The target is a DUF59 domain-containing protein from Alphaproteobacteria.

Target sequence: MAQRQVEAIVAAIADIYGAPNESGMLCCTLEAVNAGGTDVSIQVMADSINISPYPYSEEPLTRLELSGALEELEDMELELVDWDANAFATVGTAGNEPVDVARLVDETFTKVLGCDAGYDPRATTEDLG

Starting antibody Fv, numbered sequentially along each chain: VH: QVQLQQSGPGLVKPSQTLSLTCGISGDSVDSKRSAWNWLRQSPSRGLEWLGRTYYRKRWHNDYAVSMKSRITINPDTSRNQFSLQLNSVTPEDTAVYYCARAYLSVGDVSQNFIEVWGRGTLVTVSS VL: QSVLTQPPSASGTPGQRVTISCSGSSSDDDIIGVNWYQQVPGKPPKLLIYYNMLRHSGVSDRFSGSKSGTSASLAISGLQSEDEADYYCEAWDTSNGDAVFGGGTKLTVL

Predicted starting complex, target first:
């Protein structure tokens, strides 16, 4: 269920937004396998997420809008940071509550990366410093 | 920083309407990220959520199931405040009443993280 | 109809770890994103933990939250005398569109 995924994602990324990440260098990589059998991932950092692979030629914020991933995320403040068509997309999330970032991540897995509603995100946290 | 200032009478007679007002500073009552809540607390009933109002494309109200028949919460954008009216009060409505600001999360799940609380107003319902 | 049940009291000595439970109905999928509040006598409640385990800004890391199945927990490590207060859990009832509070737990520091 979507709520179970969101709860799991919140638990996985909580340290990104708390005291353990005082340096700002923690990264949580969430991995899944989509309906087509492709490995997909979203990395969460304090001020951004990185979507890999990003299998589109459209600008990432436009793609998020067209997919409907932003439909329920009323006026989230997002910034395009960097991207490369058919490779990756990095979207700035600074100023958003962790639960809202988690919902964006869940919506991106299902609506942009093609995961089924029951997908199982697996989390690994590392210090990039 | 958001601050809340409550006003309203502390004594109300049975069968009358309880009316309270909460002024807001540091935020706007029509902020998309905020929900404006009323709660109350009494020794016999503990802490009870009464309802909220918030603006997302239009004004929305959610009221506790137990209160729906008697409660109205109204925003006032010109004064940057919101009010509680509770009709037909009885002595069981005697409580400390709080107004509060909650962060209103996104998505299809209504979350209500009540971050800022008013100081409370004791309202006594007695002859 | 969601009901949140807390023990009416809890106690501990300085330096100990104390947990306070918050249990929903047997159908646990309706309890999503449990919030925890501290209330010192004479003051309004203060948000400690939201969405099961996220710590609100300025709250000591001695406070932590968790959820498993139908049950949520607030833990206080390194107990101090200023932790003596009432603690409430709260969750949104999506079926009714209202917020539900637990009955509160009075924590005594011995």
């Amino acid at each position: 269920m979507a709520q179970r995924q969101v709860e799991a994602i919140v638990a996985a990324i909580a340290d990104i937004y708390g005291a353990p990440n005082e340096s700002g260098m923690l990264c949580c990589t969430l991995e899944a396998v989509n309906a087509g059998g492709t490995d997909v991932s979203i990395q969460v950092m304090a001020d951004s997420i990185n979507i890999s692979p990003y299998p589109y030629s459209e600008e990432p914020l436009t793609r998020l809008e067209l997919s409907g991933a932003l439909e329920e995320l009323e006026d989230m403040e997002l910034e395009l940071v960097d991207w490369d068509a058919n490779a990756f997309a990095t979207v700035g999330t600074a100023g958003n509550e962790p639960v809202d970032v988690a919902r964006l991540v869940d919506e991106t897995f299902t609506k942009v990366l093609g995961c089924d509603a029951g997908y199982d995100p697996r989390a690994t946290t590392e210090d990039l410093g | 920083q958001v601050q809340l200032q409550q006003s309203g009478p502390g004594l109300v007679k049975p069968s009358q309407t309880l009316s309270l007002t909460c002024g807001i500073s540091g935020d706007s009552v029509d902020s998309k990220r905020s929900a404006w809540n009323w709660l109350r607390q009494s020794p016999s009933r503990g802490l009870e959520w009464l309802g909220r109002t918030y603006y997302r494309k239009r004004w929305h109200n959610d009221y506790a199931v137990s209160m729906k028949s008697r409660i109205t919460i109204n925003p006032d954008t010109s004064r940057n405040q919101f009010s509680l009216q509770l009709n037909s009060v009885t002595p069981e409505d005697t409580a400390v009443y709080y107004c509060a600001r909650a962060y209103l999360s996104v998505g299809d799940v209504s979350q209500n993280f009540i971050e800022v609380w008013g100081r409370g107003t004791l309202v006594t319902v007695s002859s | 109809q969601s009901v949140l049940t807390q023990p009416p009291s809890a106690s501990g000595t300085p330096g100990q770890r104390v947990t306070i439970s918050c249990s929903g109905s047997s159908s646990d999928d309706d309890i999503i994103g449990v919030n925890w509040y501290q209330q010192v006598p004479g003051k309004p409640p203060k948000l400690l933990i939201y969405y099961n385990m996220l710590r609100h800004s300025g709250v000591s890391d001695r406070f932590s939250g968790s959820k498993s199945g139908t049950s949520a927990s607030l833990a206080i490590s390194g107990l101090q005398s200023e932790d003596e207060a009432d603690y409430y859990c709260e969750a949104w009832d999506t079926s009714n569109g209202d917020a539900v509070f637990g009955g509160g737990t009075k924590l005594t520091v011995l």

Every effect on binding described here, like every structure, comes from computation rather than experiment.

## Design 1: H:V109E

H:V109, in CDR-H3, makes no lasting contact with the target (H: and L: mark the heavy and light chains; target residues have no prefix). Does predicted binding get better or worse with H:V109E?

Most likely neither. The glutamate lies near the similarly charged E72, apparently at little cost. The starting antibody remains the template, the best design so far and the base for each mutation.

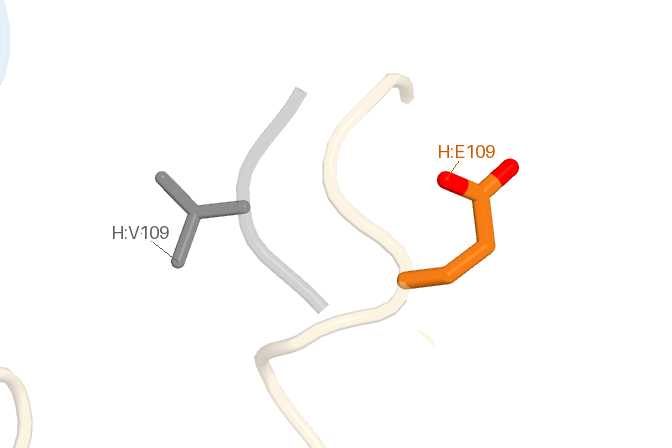
H:V109E, with the old binder overlaid on the new pose, the old side chain gray and the new orange; target residues, blue elsewhere, are too distant to appear. Dashes in these pictures mark polar contacts in a single prediction; a bond that most other predictions lack is treated as absent in the text.

## Design 2: L:M53L

L:M53, in CDR-L2, rests against the helical residues A11 and A14. Is L:M53L predicted to bind better than the template, worse, or the same?

Better, and the mutation is kept. Leucine touches the same alanines, so its advantage may be a less flexible side chain covering this nonpolar patch.

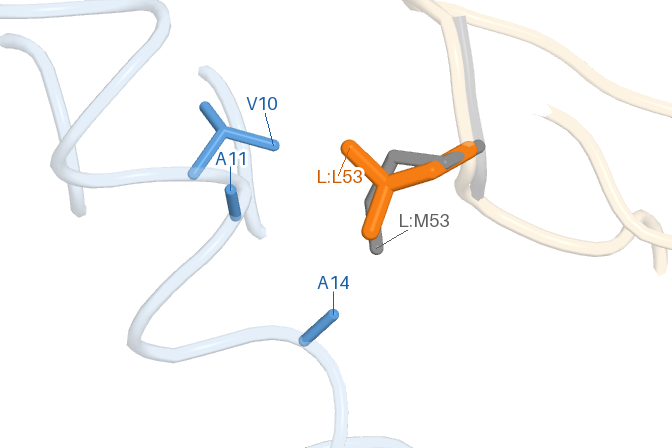
L:M53L beside V10, A11 and A14.

## Design 3: L:G33P

L:G33, in CDR-L1, only grazes E7. With L:G33P, would the modelled antibody hold the target more firmly?

No, about as firmly as before, so glycine stays. Proline presses against E7, but L:I32 leaves Q3 and H:V106 loses its backbone hydrogen bond to R103. The gain and losses may cancel.

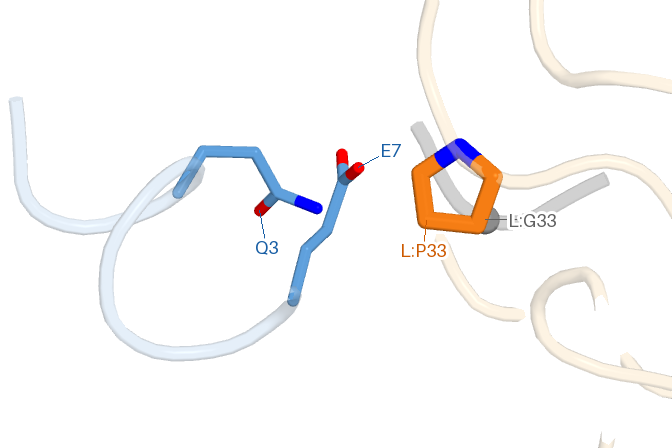
L:G33P with Q3 and E7.

## Design 4: H:R33K

H:R33, in CDR-H1, hydrogen-bonds to the backbone of D75 in a target loop. What would you anticipate from H:R33K?

Essentially no change in predicted binding, and the template stands. Lysine gives up that bond and merely brushes E77, suggesting that the bond contributes little.

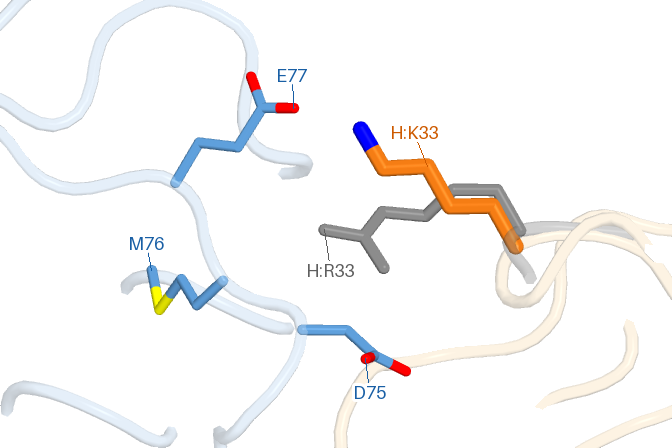
H:R33K near D75, M76 and E77.

## Design 5: L:G33S

L:G33 still makes only glancing contact with E7. Is L:G33S worth synthesizing for tighter binding?

No, it is predicted to bind worse and is dropped. Serine finds no steady partner. The contacts do not explain the decline, though a polar side chain may fit poorly here.

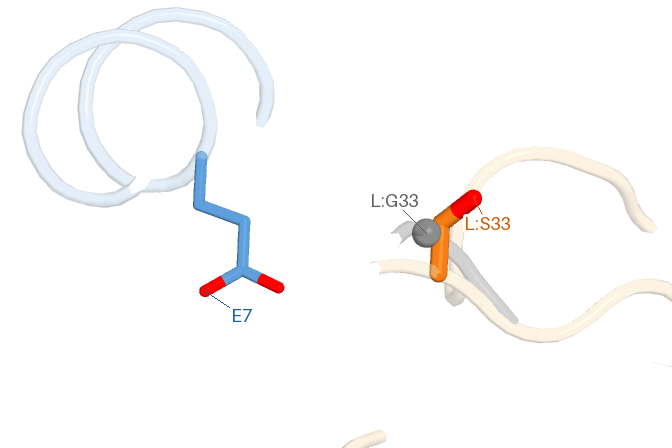
L:G33S alongside E7.

## Design 6: H:D108N

H:D108, in CDR-H3, lightly touches R103. Does H:D108N weaken the modelled interaction?

Yes, so aspartate stays. Asparagine lies against R103, but the H:V106 backbone loses its hydrogen bond to that arginine. Removing a negative charge near R103 probably costs more than the closer contact returns.

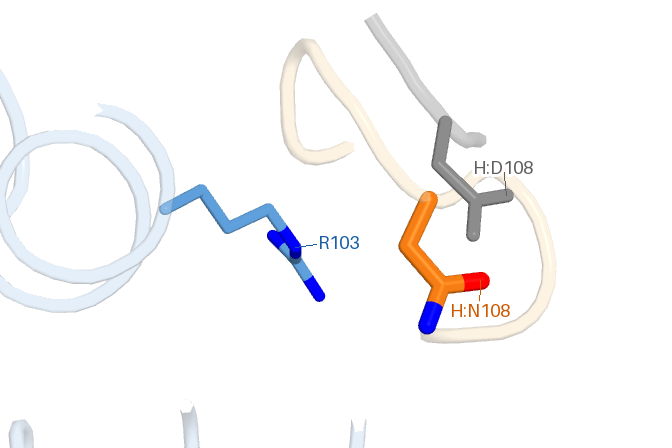
H:D108N next to R103.

## Design 7: L:Y51N

L:Y51, in CDR-L2, nestles against E7, V10 and V99. Does predicted binding get better or worse with L:Y51N?

Far worse, and tyrosine is retained. The complex cannot be modelled reliably, so the new contacts are unknown. Small, polar asparagine presumably cannot replace a ring spanning two target helices.

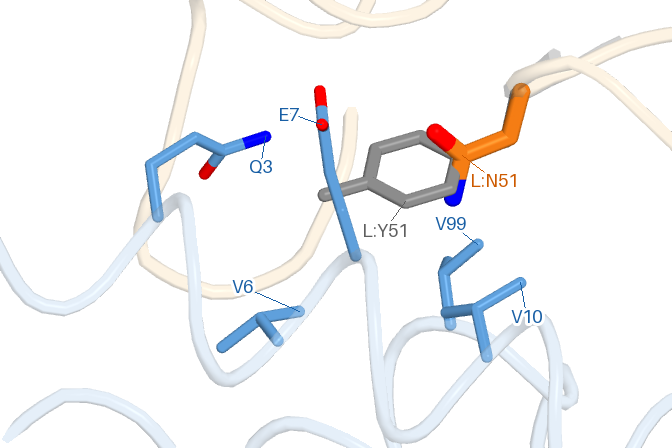
L:Y51N among Q3, V6, E7, V10 and V99.

## Design 8: H:S105D

H:S105, in CDR-H3, hydrogen-bonds to R103. Is H:S105D expected to bind better than the template, worse, or the same?

Worse, so it is set aside. Aspartate forms a salt bridge with R103 but also approaches D100, and the H:V106 backbone bond to R103 disappears. Repulsion and a disturbed loop fit may outweigh the new attraction.

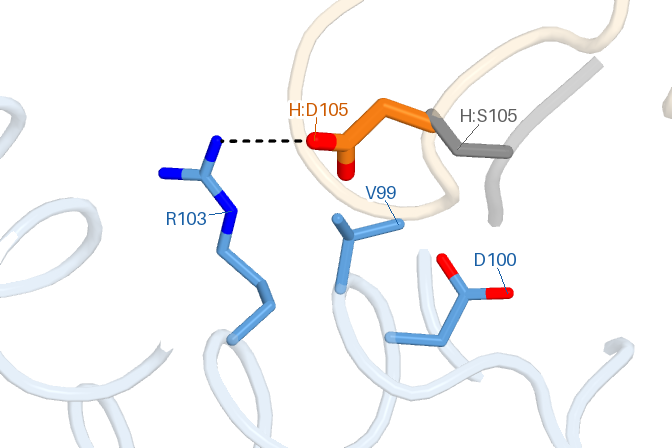
H:S105D with V99, D100 and R103.

## Design 9: H:F113W

H:F113, in CDR-H3, has no consistent target contact. With H:F113W, would the antibody hold on more firmly?

Yes, according to the prediction, and the mutation joins the template. Tryptophan reaches V99, while L:I32 gains contact with E7. The larger ring probably covers nonpolar surface beyond the reach of phenylalanine.

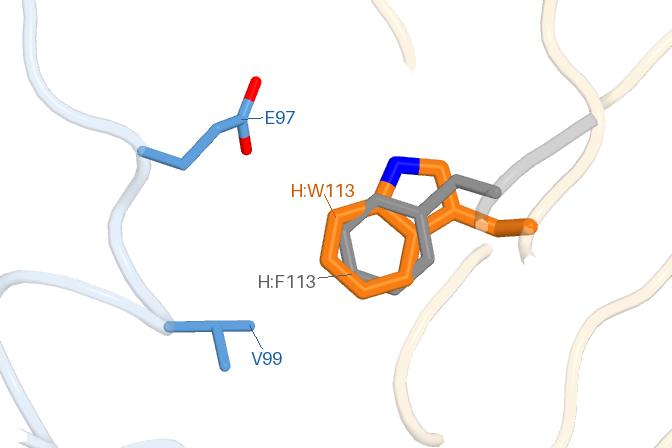
H:F113W beside E97 and V99.

## Design 10: L:G33R

L:G33, lacking a side chain, just skims E7. What outcome would you anticipate from L:G33R?

A steep decline in predicted binding, leaving the template unchanged. No dependable bound structure emerges. Arginine could in principle pair with E7, but it may be too bulky for this spot.

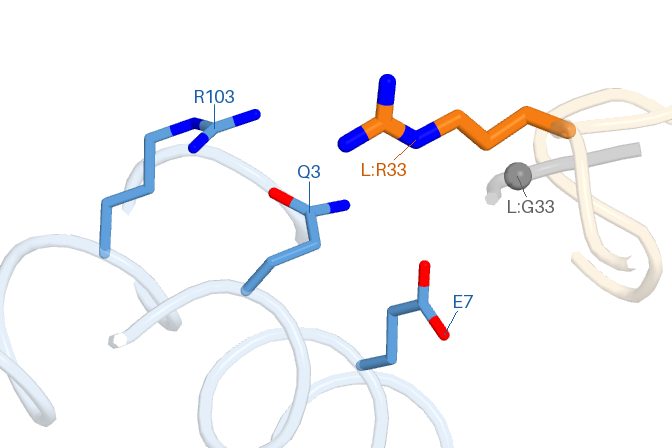
L:G33R with Q3, E7 and R103.

## Design 11: L:N52D

L:N52, in CDR-L2, hydrogen-bonds to E7. Is L:N52D worth making if you want tighter binding?

No, it is predicted to bind far worse and is discarded. Aspartate replaces a hydrogen-bond donor with a negative charge beside E7, which likely repels it. The design also loses a hydrogen bond from H:D108 to Q3 and the contact between L:L53 and A14.

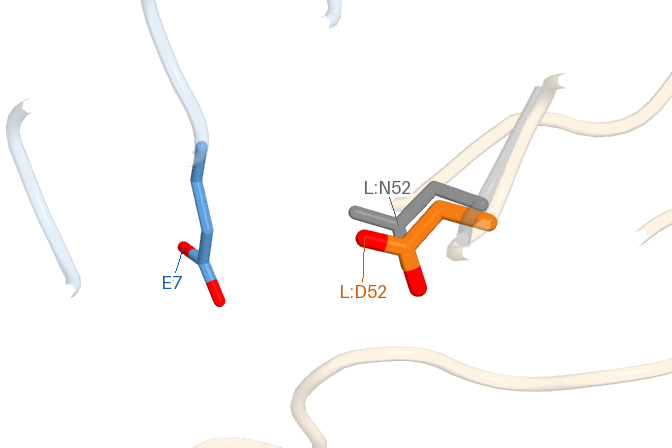
L:N52D next to E7.

## Design 12: H:Q111D

H:Q111, in CDR-H3, makes marginal contact with R103. Does H:Q111D weaken the interaction?

No, the computed interaction tightens, and this design becomes the template. Aspartate forms a salt bridge with R103, which appears to outweigh a lost hydrogen bond between H:S105 and D100. Unlike H:S105D, it reaches the arginine with no evident acidic neighbour on the target.

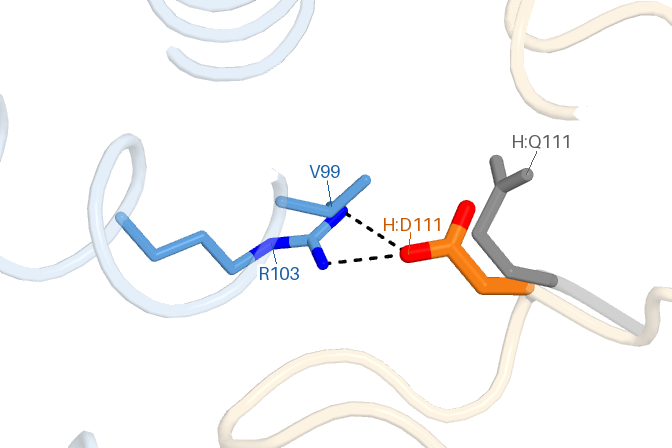
H:Q111D near V99 and R103.

## Design 13: L:Y50L

The framework residue L:Y50 hydrogen-bonds to E97. Does predicted binding get better or worse with L:Y50L?

Worse, so tyrosine stays. Leucine lacks the hydroxyl for that bond and only grazes V99, while L:L54 loses contact with P98. A new salt bridge from H:K57 to E71 and packing between H:V106 and R103 apparently do not compensate.

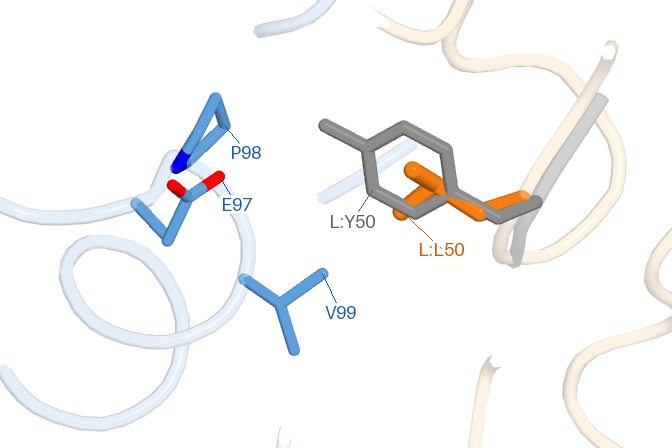
L:Y50L beside E97, P98 and V99.

## Design 14: H:S105N

H:S105 still hydrogen-bonds to R103 in the template. Is predicted binding with H:S105N better, worse, or the same?

Worse, and serine is retained. Asparagine only brushes V99, D100 and R103. Elsewhere, L:I32 leaves E7 and H:K57 gains a salt bridge with E74. Since both neutral asparagine and charged aspartate fall short, serine's small size and hydroxyl placement probably matter.

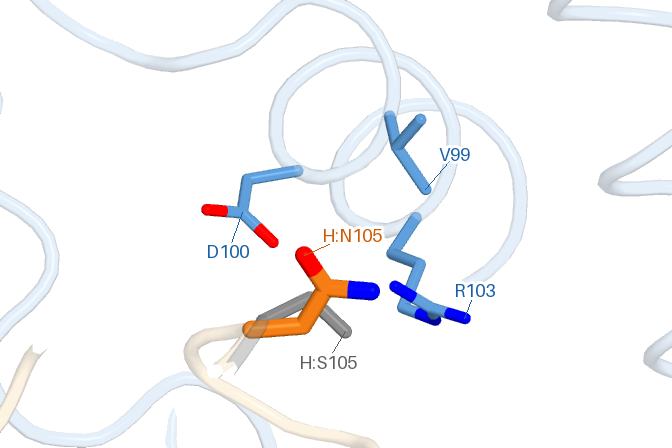
H:S105N among V99, D100 and R103.

## Design 15: L:L53R

L:L53 sits against A11 and A14. With L:L53R, would the modelled antibody grip the target more firmly?

No, less firmly, so leucine stays. Arginine keeps both contacts, hydrogen-bonds to the A11 backbone and forms a salt bridge with D15. H:S105 regains its bond to D100, while L:I32 loses E7. These contacts alone do not explain the decline; confining a long, charged side chain on a nonpolar patch may be costly.

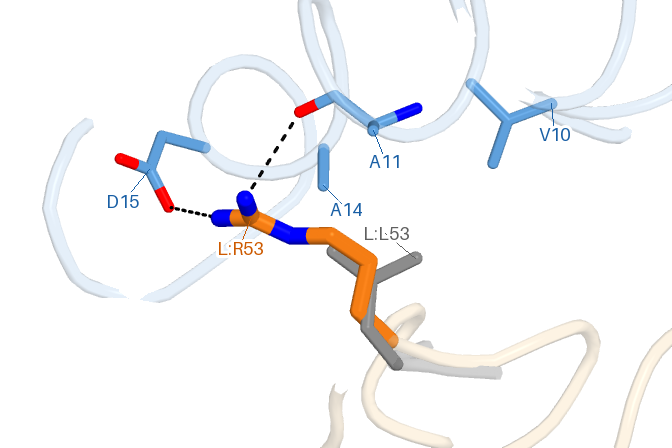
L:L53R with V10, A11, A14 and D15.

## What the target favors

Design 12 is the best overall. It carries L:M53L, H:F113W and H:Q111D and is predicted to bind far better than the starting antibody, through a confidently modelled interface.

Final sequence: VH: QVQLQQSGPGLVKPSQTLSLTCGISGDSVDSKRSAWNWLRQSPSRGLEWLGRTYYRKRWHNDYAVSMKSRITINPDTSRNQFSLQLNSVTPEDTAVYYCARAYLSVGDVSDNWIEVWGRGTLVTVSS VL: QSVLTQPPSASGTPGQRVTISCSGSSSDDDIIGVNWYQQVPGKPPKLLIYYNLLRHSGVSDRFSGSKSGTSASLAISGLQSEDEADYYCEAWDTSNGDAVFGGGTKLTVL

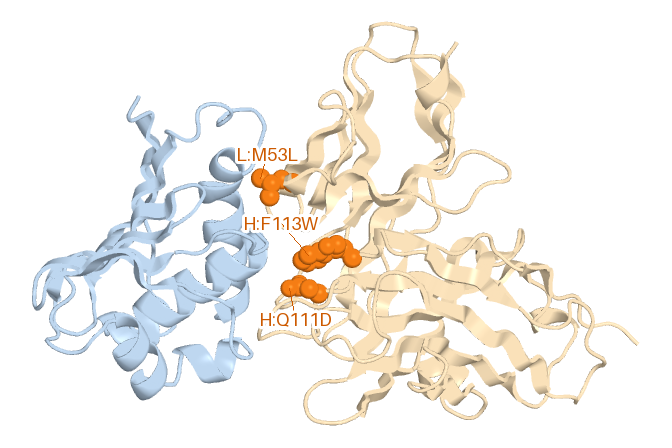
The final complex, with the target pale blue, the antibody pale orange and the mutated side chains as orange spheres.

Along the target's first helix, the predictions favor nonpolar coverage: leucine at L:53 over A11 and A14, and the L:Y51 ring bridging E7 and V10 to V99. L:L54 adds neighbouring contacts, though it is untested. The acidic E7 and E97 are best met by hydrogen-bond donors, L:N52 and L:Y50, with L:K67 also pairing with E7.

In CDR-H3, they favor a large aromatic at H:113 against E97 and V99, aspartates at H:108 and H:111 for R103, and a small hydroxyl-bearing serine at H:105. H:Y103 and H:V106, both untested, hydrogen-bond to D100, the latter through its backbone.

The predictions argue against placing acids beside E7 or D100, replacing L:Y50 or L:Y51 with smaller residues, and putting serine or arginine at L:33. As H:S105D and L:L53R show, a new salt bridge alone does not ensure better predicted binding.